# Tuning a helical minibinder against an acylphosphatase

The starting design was an 85-residue helical minibinder set against an acylphosphatase from a Dependentiae bacterium. All structures and outcomes here were computed from predicted complexes, and none was measured.

Target sequence: MKKCLKIMFSGDIPENFLKKSVQKYAQDLEIEGTAQHISSDQGVKIIACGLIETVEELLDVIHKEAAKIGIEDIQIEPFIKEKDYRGVFRIIE

Starting design: QTALERKFFLNQVILRSLLRVREALRAGEDPRVAAIRVRNIAANFERLGGAERPEDSPAMRELMRRIRELRQELRPEIAEKLRAQ

Folding the sequences together gives this model.
Amino acid sequence: MKKCLKIMFSGDIPENFLKKSVQKYAQDLEIEGTAQHISSDQGVKIIACGLIETVEELLDVIHKEAAKIGIEDIQIEPFIKEKDYRGVFRIIE
Amino acid sequence: QTALERKFFLNQVILRSLLRVREALRAGEDPRVAAIRVRNIAANFERLGGAERPEDSPAMRELMRRIRELRQELRPEIAEKLRAQ
């Protein structure tokens, strides 16, 4: 059964963060979902769905990468209900 | 799917995330990074997972106890490693 996390944080986030630190790893882990900037300088929202172990591994990477750029408040909202992301992880512009 | 189910899932994620920090710290991860990771993880516990409720199952209470225990273990260990730098 696939598990989903919504992951949100804000701060001084490099423009390439979602591509370099989220999308690449999500694709490698076969995680589906989306990542998007919420507004021009407020933050990001990441939806990640997959096997619980792979979603937790992606979260671990996100925690590490966000810590390196000084992000100190990451909000996590888990949900069990699936949504059809058609097997892909993409960045919404 | 209920608030109790989401709380249990969240607390499982929190515990496993803290265990991953401990493993990384043992493997030589920068204690400054570990400190930030623990703070981020703990804030989600304080915000959502950590309030005891009469409807919590024994499994939920044990999970919450394990999270608190691991936080108590990690915070002084990280502080010690920061001072050693």
């Amino acid at each position: 059964m696939k598990k989903c996390l919504k992951i949100m944080f804000s701060g001084d986030i490099p423009e390439n963060f979602l591509k370099k630190s989220v999308q690449k790893y999500a694709q490698d882990l076969e995680i589906e979902g989306t990542a998007q900037h919420i507004s021009s300088d407020q933050g990001v929202k990441i939806i990640a769905c997959g096997l619980i172990e792979t979603v937790e591994e992606l979260l671990d990477v996100i925690h590490k990468e966000a810590a390196k750029i000084g992000i100190e408040d990451i909000q996590i909202e888990p949900f069990i209900k699936e949504k059809d992301y058609r097997g892909v992880f993409r960045i919404i512009e | 799917q209920t608030a109790l189910e989401r709380k249990f899932f969240l607390n499982q994620v929190i515990l496993r995330s803290l265990l991953r920090v401990r493993e990384a710290l043992r493997a030589g991860e920068d204690p400054r990074v570990a400190a930030i990771r623990v703070r981020n993880i703990a804030a989600n516990f304080e915000r959502l997972g950590g309030a005891e409720r009469p409807e919590d199952s024994p499994a939920m209470r044990e999970l919450m106890r394990r999270i608190r225990e691991l936080r108590q273990e990690l915070r002084p260990e990280i502080a010690e490693k920061l001072r050693a730098q």

On the binder's first helix, F9, L10 and V13 covered a largely hydrophobic patch around target L5, I52 and P78, while R16 and R20 reached target E56 and D60. On the second helix, N40 and N44 hydrogen-bonded to the target's backbone around I74, and R37, R39 and R47 paired with acidic side chains. Each round edited the working design, meaning the best one so far.

## Round 1

The binder's edits were R to Y at position 20, R to Q at 37 and N to D at 44. Both arginines had contacted target D60, and N44 had bonded to the backbone of target I74 and I76.

There was reason to expect much weaker binding, and no reliable pose emerged. Removing positive charge near D60 may have hurt, as may introducing aspartate, which lacks asparagine's hydrogen-bond donor.

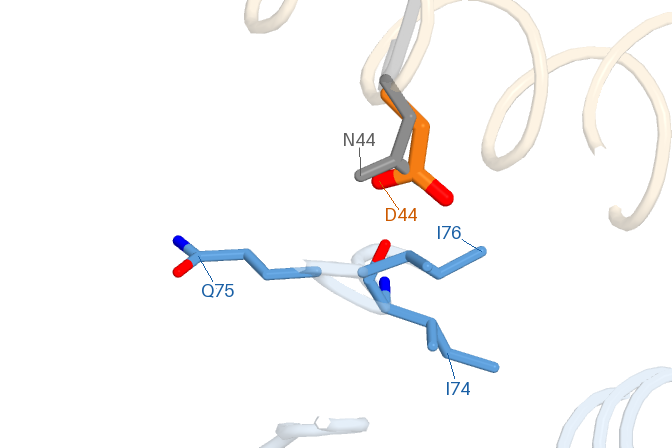
N to D at position 44, overlaid on the earlier pose beside target I74, Q75 and I76, with the old side chain gray, the new orange and the target blue. In every panel, a dashed line is a polar contact in that particular model; a bond that most other predictions lack is treated as absent in the text.

## Round 2

R to Y at position 20 returned, with I to V at 36 and R to E at 47. The old residues had met target D60, A67 and D73, respectively.

The variant behaved as a compromised binder in the prediction. Y20 lay against target E56, E57 and D60, and V36 kept A67, but E47 found no lasting partner. Giving up arginines probably suited this acidic surface poorly.

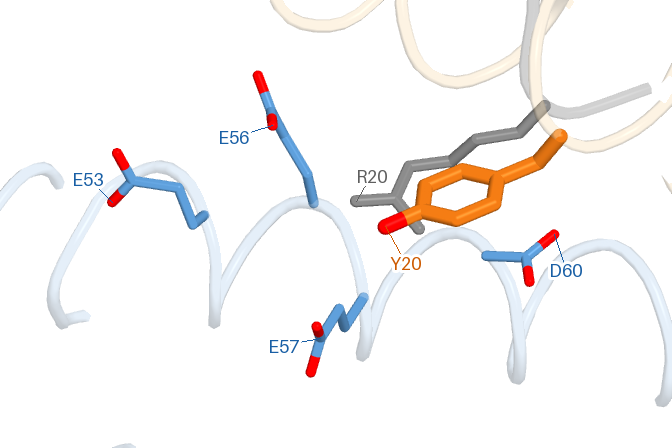
R to Y at position 20, with target E53, E56, E57 and D60.

## Round 3

Next came R to L at position 22, R to S at 53 and M to Q at 60. None of these binder residues had touched the target consistently.

The edits greatly improved predicted binding and entered the working design. The new residues also stayed off the interface, but binder R6, L10 and Q12 gained contacts with target F79, I76 and I52, respectively, while R16 lost its salt bridge. The effect was presumably indirect, and no single edit could be credited.

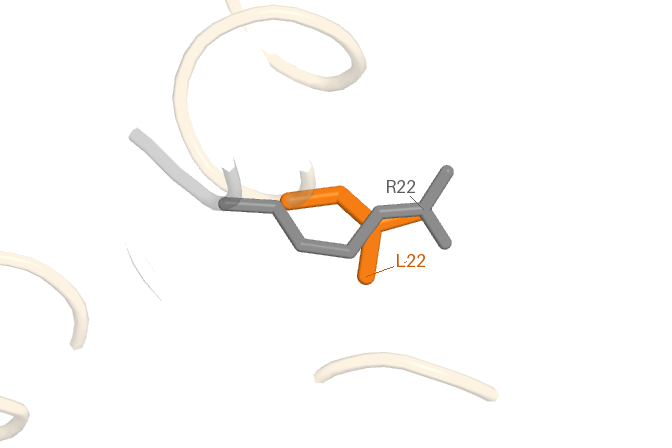
R to L at position 22, with no target residue close enough to draw.

## Round 4

The only edit was I to L at position 36, where the binder's isoleucine now rested against target E72.

The variant kept its predicted affinity, and the working design stayed unchanged. Leucine made the same contact, suggesting that the exact branching of this side chain mattered little.

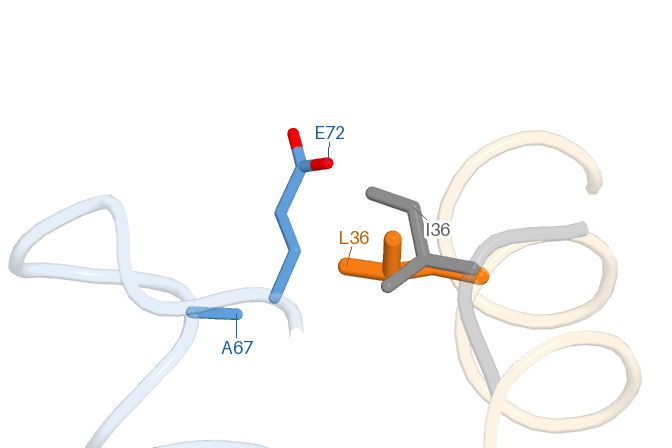
I to L at position 36, with target A67 and E72.

## Round 5

This round combined R to M at position 16, R to E at 20 and R to E at 39. R16 had touched target E53 and E56, R20 had formed salt bridges with target E56 and D60, and R39 with target E72.

With these edits in place, the target was predicted to be engaged far worse, with no dependable pose. Placing glutamates opposite acidic residues likely turned attraction into repulsion.

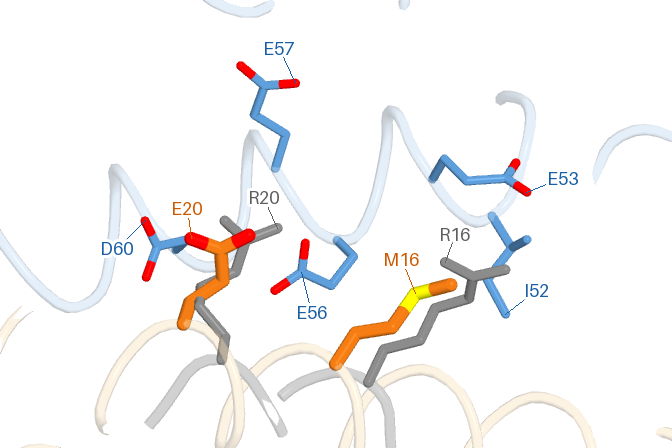
R to E at position 20 and R to M at 16, with target I52, E53, E56, E57 and D60.

## Round 6

The edits were R to Q at position 39, N to G at 40 and R to L at 47. R39 had paired with target E72, N40 had bonded to target H63 and the I74 backbone, and R47 to the target's I76 backbone.

The model gave reason to expect much weaker binding. Q39 and G40 only grazed the target, and L47 had no stable contact. Losing these polar links together was a plausible cause, and glycine may also have loosened the helix.

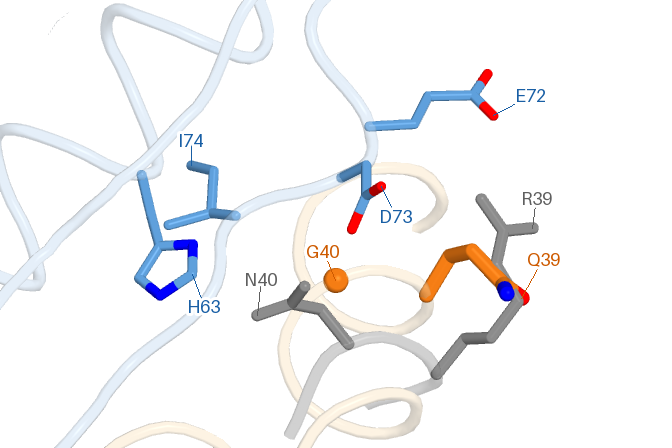
N to G at position 40 and R to Q at 39, with target H63, E72, D73 and I74.

## Round 7

Here the binder took Q to L at position 12, R to N at 16 and N to H at 44. Q12 had touched target I52, R16 target E53 and E56, and N44 had bonded to the backbone of target I74 and I76.

The modelled variant behaved as a badly compromised binder. L12 only brushed the target, N16 bonded to E56 but no longer reached E53, and H44 lost the bond to I76. A ring may have matched the strand less well than an amide, though that edit was not isolated.

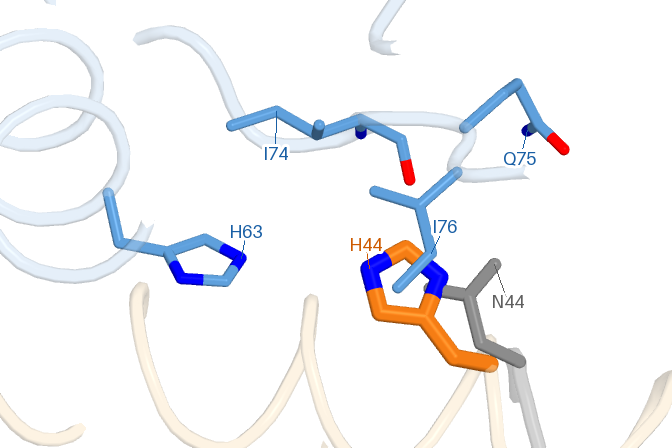
N to H at position 44, with target H63, I74, Q75 and I76.

## Round 8

The edits were F to Q at position 9, I to N at 36 and L to M at 48. F9 had nestled among target K3, C4, L5 and I52, while I36 had met target E72, and L48 target E77.

Together they weakened predicted binding, and the pose shifted. Q9 touched only target P78, N36 bonded to the target's A67 backbone, and M48 lost contact. Polar glutamine was probably a poor substitute for a ring in the hydrophobic patch.

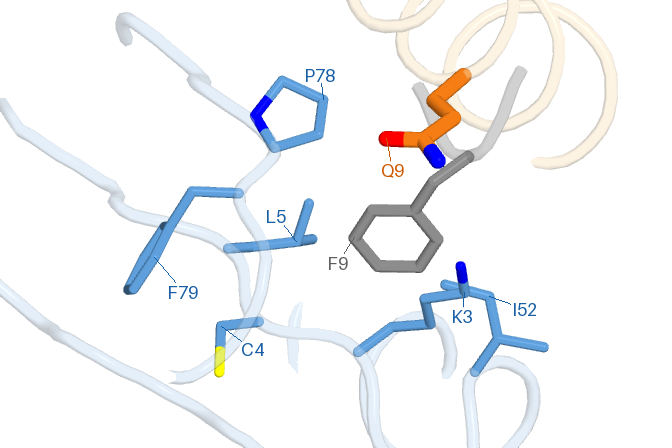
F to Q at position 9, with target K3, C4, L5, I52, P78 and F79.

## Round 9

This variant carried L to F at position 10, N to S at 40 and M to N at 64. L10 had lain on target I76 and P78, N40 had bonded to target H63 and I74, and M64 had no regular partner.

It roughly kept its predicted affinity and was not adopted. F10 retained the leucine's partners, S40 made only glancing contacts, and N64 stayed clear. A gain and a loss could have cancelled.

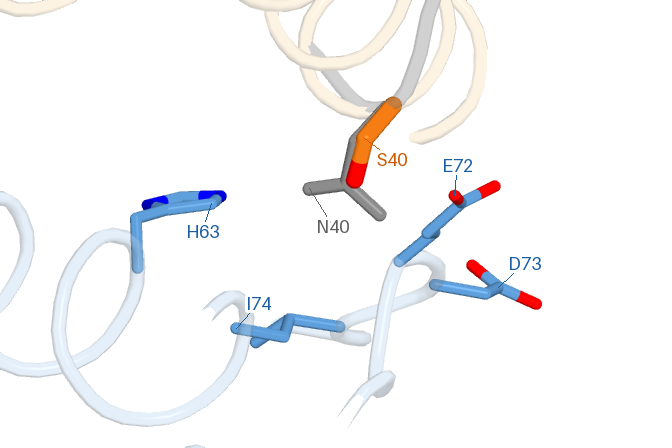
N to S at position 40, with target H63, E72, D73 and I74.

## Round 10

L to F at position 10 was then tried alone, replacing the leucine over target I76 and P78.

With it in place, the target was engaged better in the model, and F10 joined the working design. It touched the same residues, and binder R16 gained target I52. The larger ring likely covered the hydrophobic surface more fully. This also suggested that the other edits in round 9 had carried a cost.

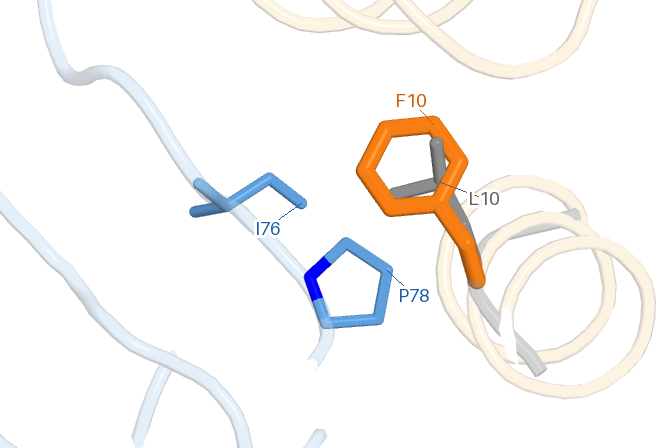
L to F at position 10, with target I76 and P78.

## Round 11

The binder received R to Y at position 6, I to Y at 36 and N to Y at 40. R6 had lain along target P78, F79 and I80, I36 against target E72, and N40 had bonded to target H63 and I74.

There was reason to expect far weaker binding. Y6 added target K3 and Y36 added target A67, but Y40 bonded to the backbone of target E72 and D73 in place of its old partners. The extra bulk may have disturbed the fit, since binder F9 and R16 lost contacts too.

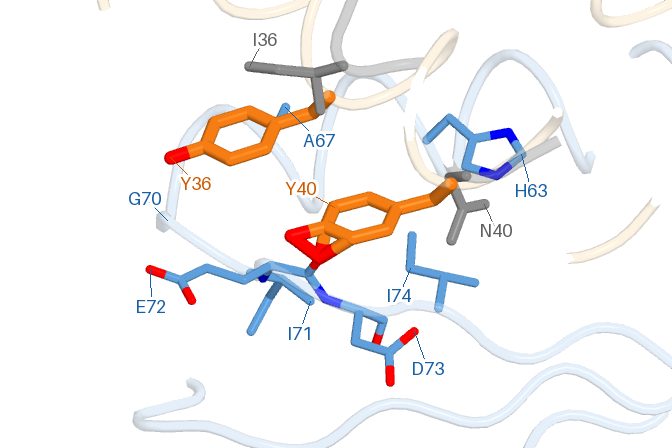
N to Y at position 40 and I to Y at 36, with target H63, A67 and G70 through I74.

## Round 12

R to G at position 47 removed a binder side chain from a residue that had touched target Q75 and bonded to the I76 backbone.

The variant was predicted to bind about as well as the working design, which was retained. Glycine made no lasting contact, so R47 apparently contributed little, and its replacement probably did not drive the loss in round 6.

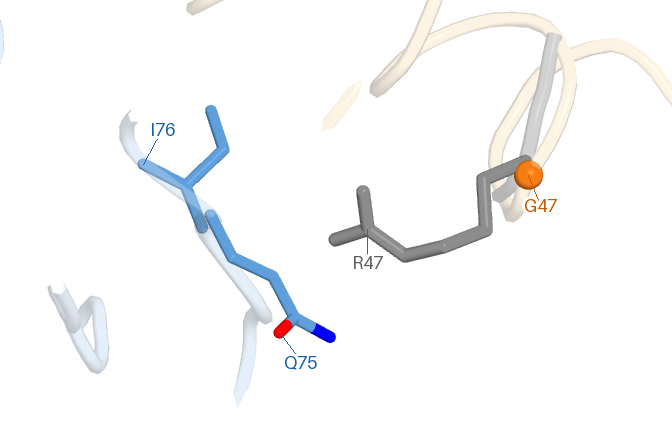
R to G at position 47, with target Q75 and I76.

## Round 13

The edits were F to Y at position 9, S to D at 17 and E to A at 29. F9 had sat by target L5 and I52, S17 had hydrogen-bonded to target E56, and E29 had been off the interface.

They sharply weakened predicted binding, leaving no trustworthy pose. Tyrosine may have buried a hydroxyl unfavorably, or D17 may have repelled E56.

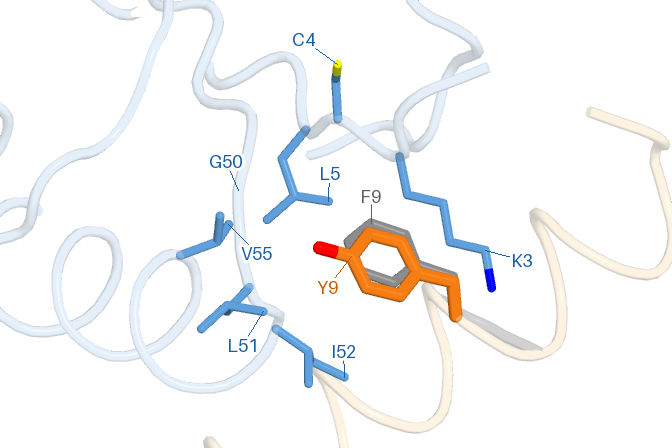
F to Y at position 9, overlaid on the earlier pose with target K3, C4, L5, G50, L51, I52 and V55.

## Round 14

F to W at position 9 came with E to R at 23 and N to S at 40. F9 had occupied the hydrophobic patch, E23 had no steady partner, and N40 had bonded to target H63 and I74.

The variant lost much of its predicted affinity. W9 added target P78, R23 stayed clear, and S40 kept only the I74 bond. Binder R6 and Q12 lost contacts, hinting that tryptophan had nudged the first helix out of place, though the other edits may have contributed.

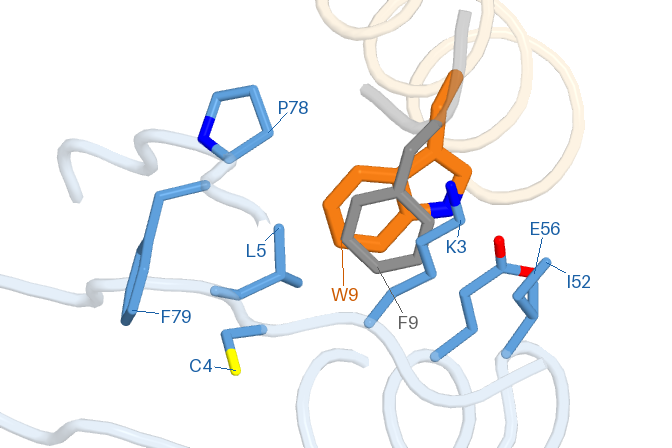
F to W at position 9, with target K3, C4, L5, I52, E56, P78 and F79.

## Round 15

The edits were V to K at position 33, L to A at 48 and R to I at 71. Of these binder residues, only L48 had consistently touched the target, at E77.

With them in place, the target was predicted to be engaged better, and all were carried forward. A48 kept E77, while K33 and I71 made no steady contact. Binder F9 gained target V55, and F10 gained target L5 and E77. The smaller alanine may have let the rings settle closer, but it was never tested alone.

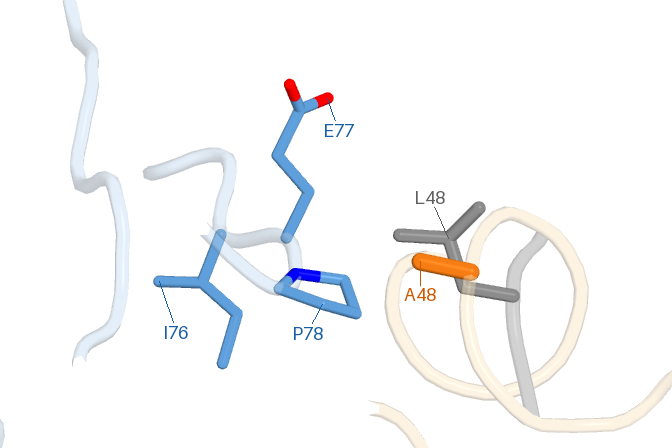
L to A at position 48, with target I76, E77 and P78.

## Round 16

This round made Q to L at position 1, E to D at 5 and N to Q at 44. Q1 had touched target K3, E5 had grazed it, and N44 had bonded to the backbone of target I74 and I76.

The prediction pointed to much weaker binding. L1 left K3, D5 still grazed it, and Q44 kept its bonds, so these contacts hardly explained the drop. Elsewhere, binder F9 and V13 lost target L5, and R16 lost a salt bridge to target E56. Perhaps the longer glutamine had displaced the binder.

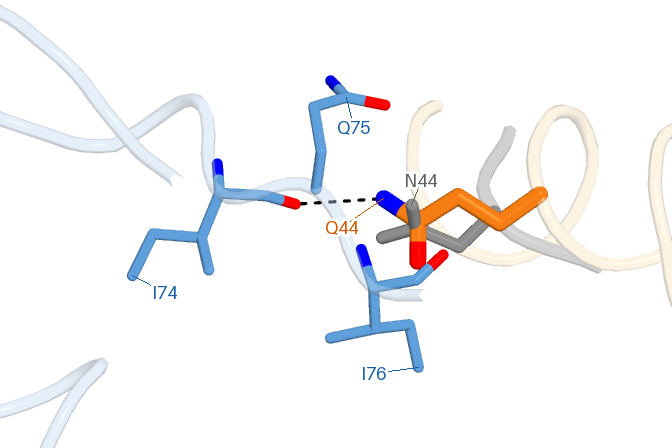
N to Q at position 44, with target I74, Q75 and I76.

## The final design and what the target wants

The best design came from round 15, with a confidently modelled interface and far better predicted binding than the start. It kept the edits from rounds 3, 10 and 15.

Final design: QTALERKFFFNQVILRSLLRVLEALRAGEDPRKAAIRVRNIAANFERAGGAESPEDSPAQRELMRRIRELIQELRPEIAEKLRAQ

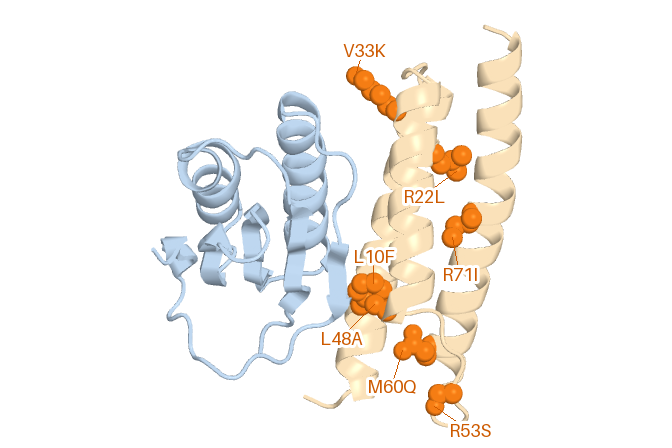
The final complex, with the target pale blue, the binder pale orange and side chains that differ from the start as orange spheres.

The predictions favored phenylalanines at binder positions 9 and 10, covering target L5, I52, V55, I76 and P78. Only the gain at 10 was isolated, but every variant that replaced F9 fared worse, whether the substitute was more polar or larger.

They also favored arginines at binder positions 16, 20, 37 and 39, facing target E56, D60 and E72, and short amides at 40 and 44, bonding to target H63 and the backbone of I74 and I76. This evidence came from combined edits. Binder position 36 tolerated leucine, 47 could lose its side chain, and alanine sufficed at 48. Residues away from the interface were also worth varying.

The changes to avoid, by these predictions, were new acidic residues opposite the target's acidic helix, the removal of several polar links at once, and extra length or bulk at binder positions 40 and 44.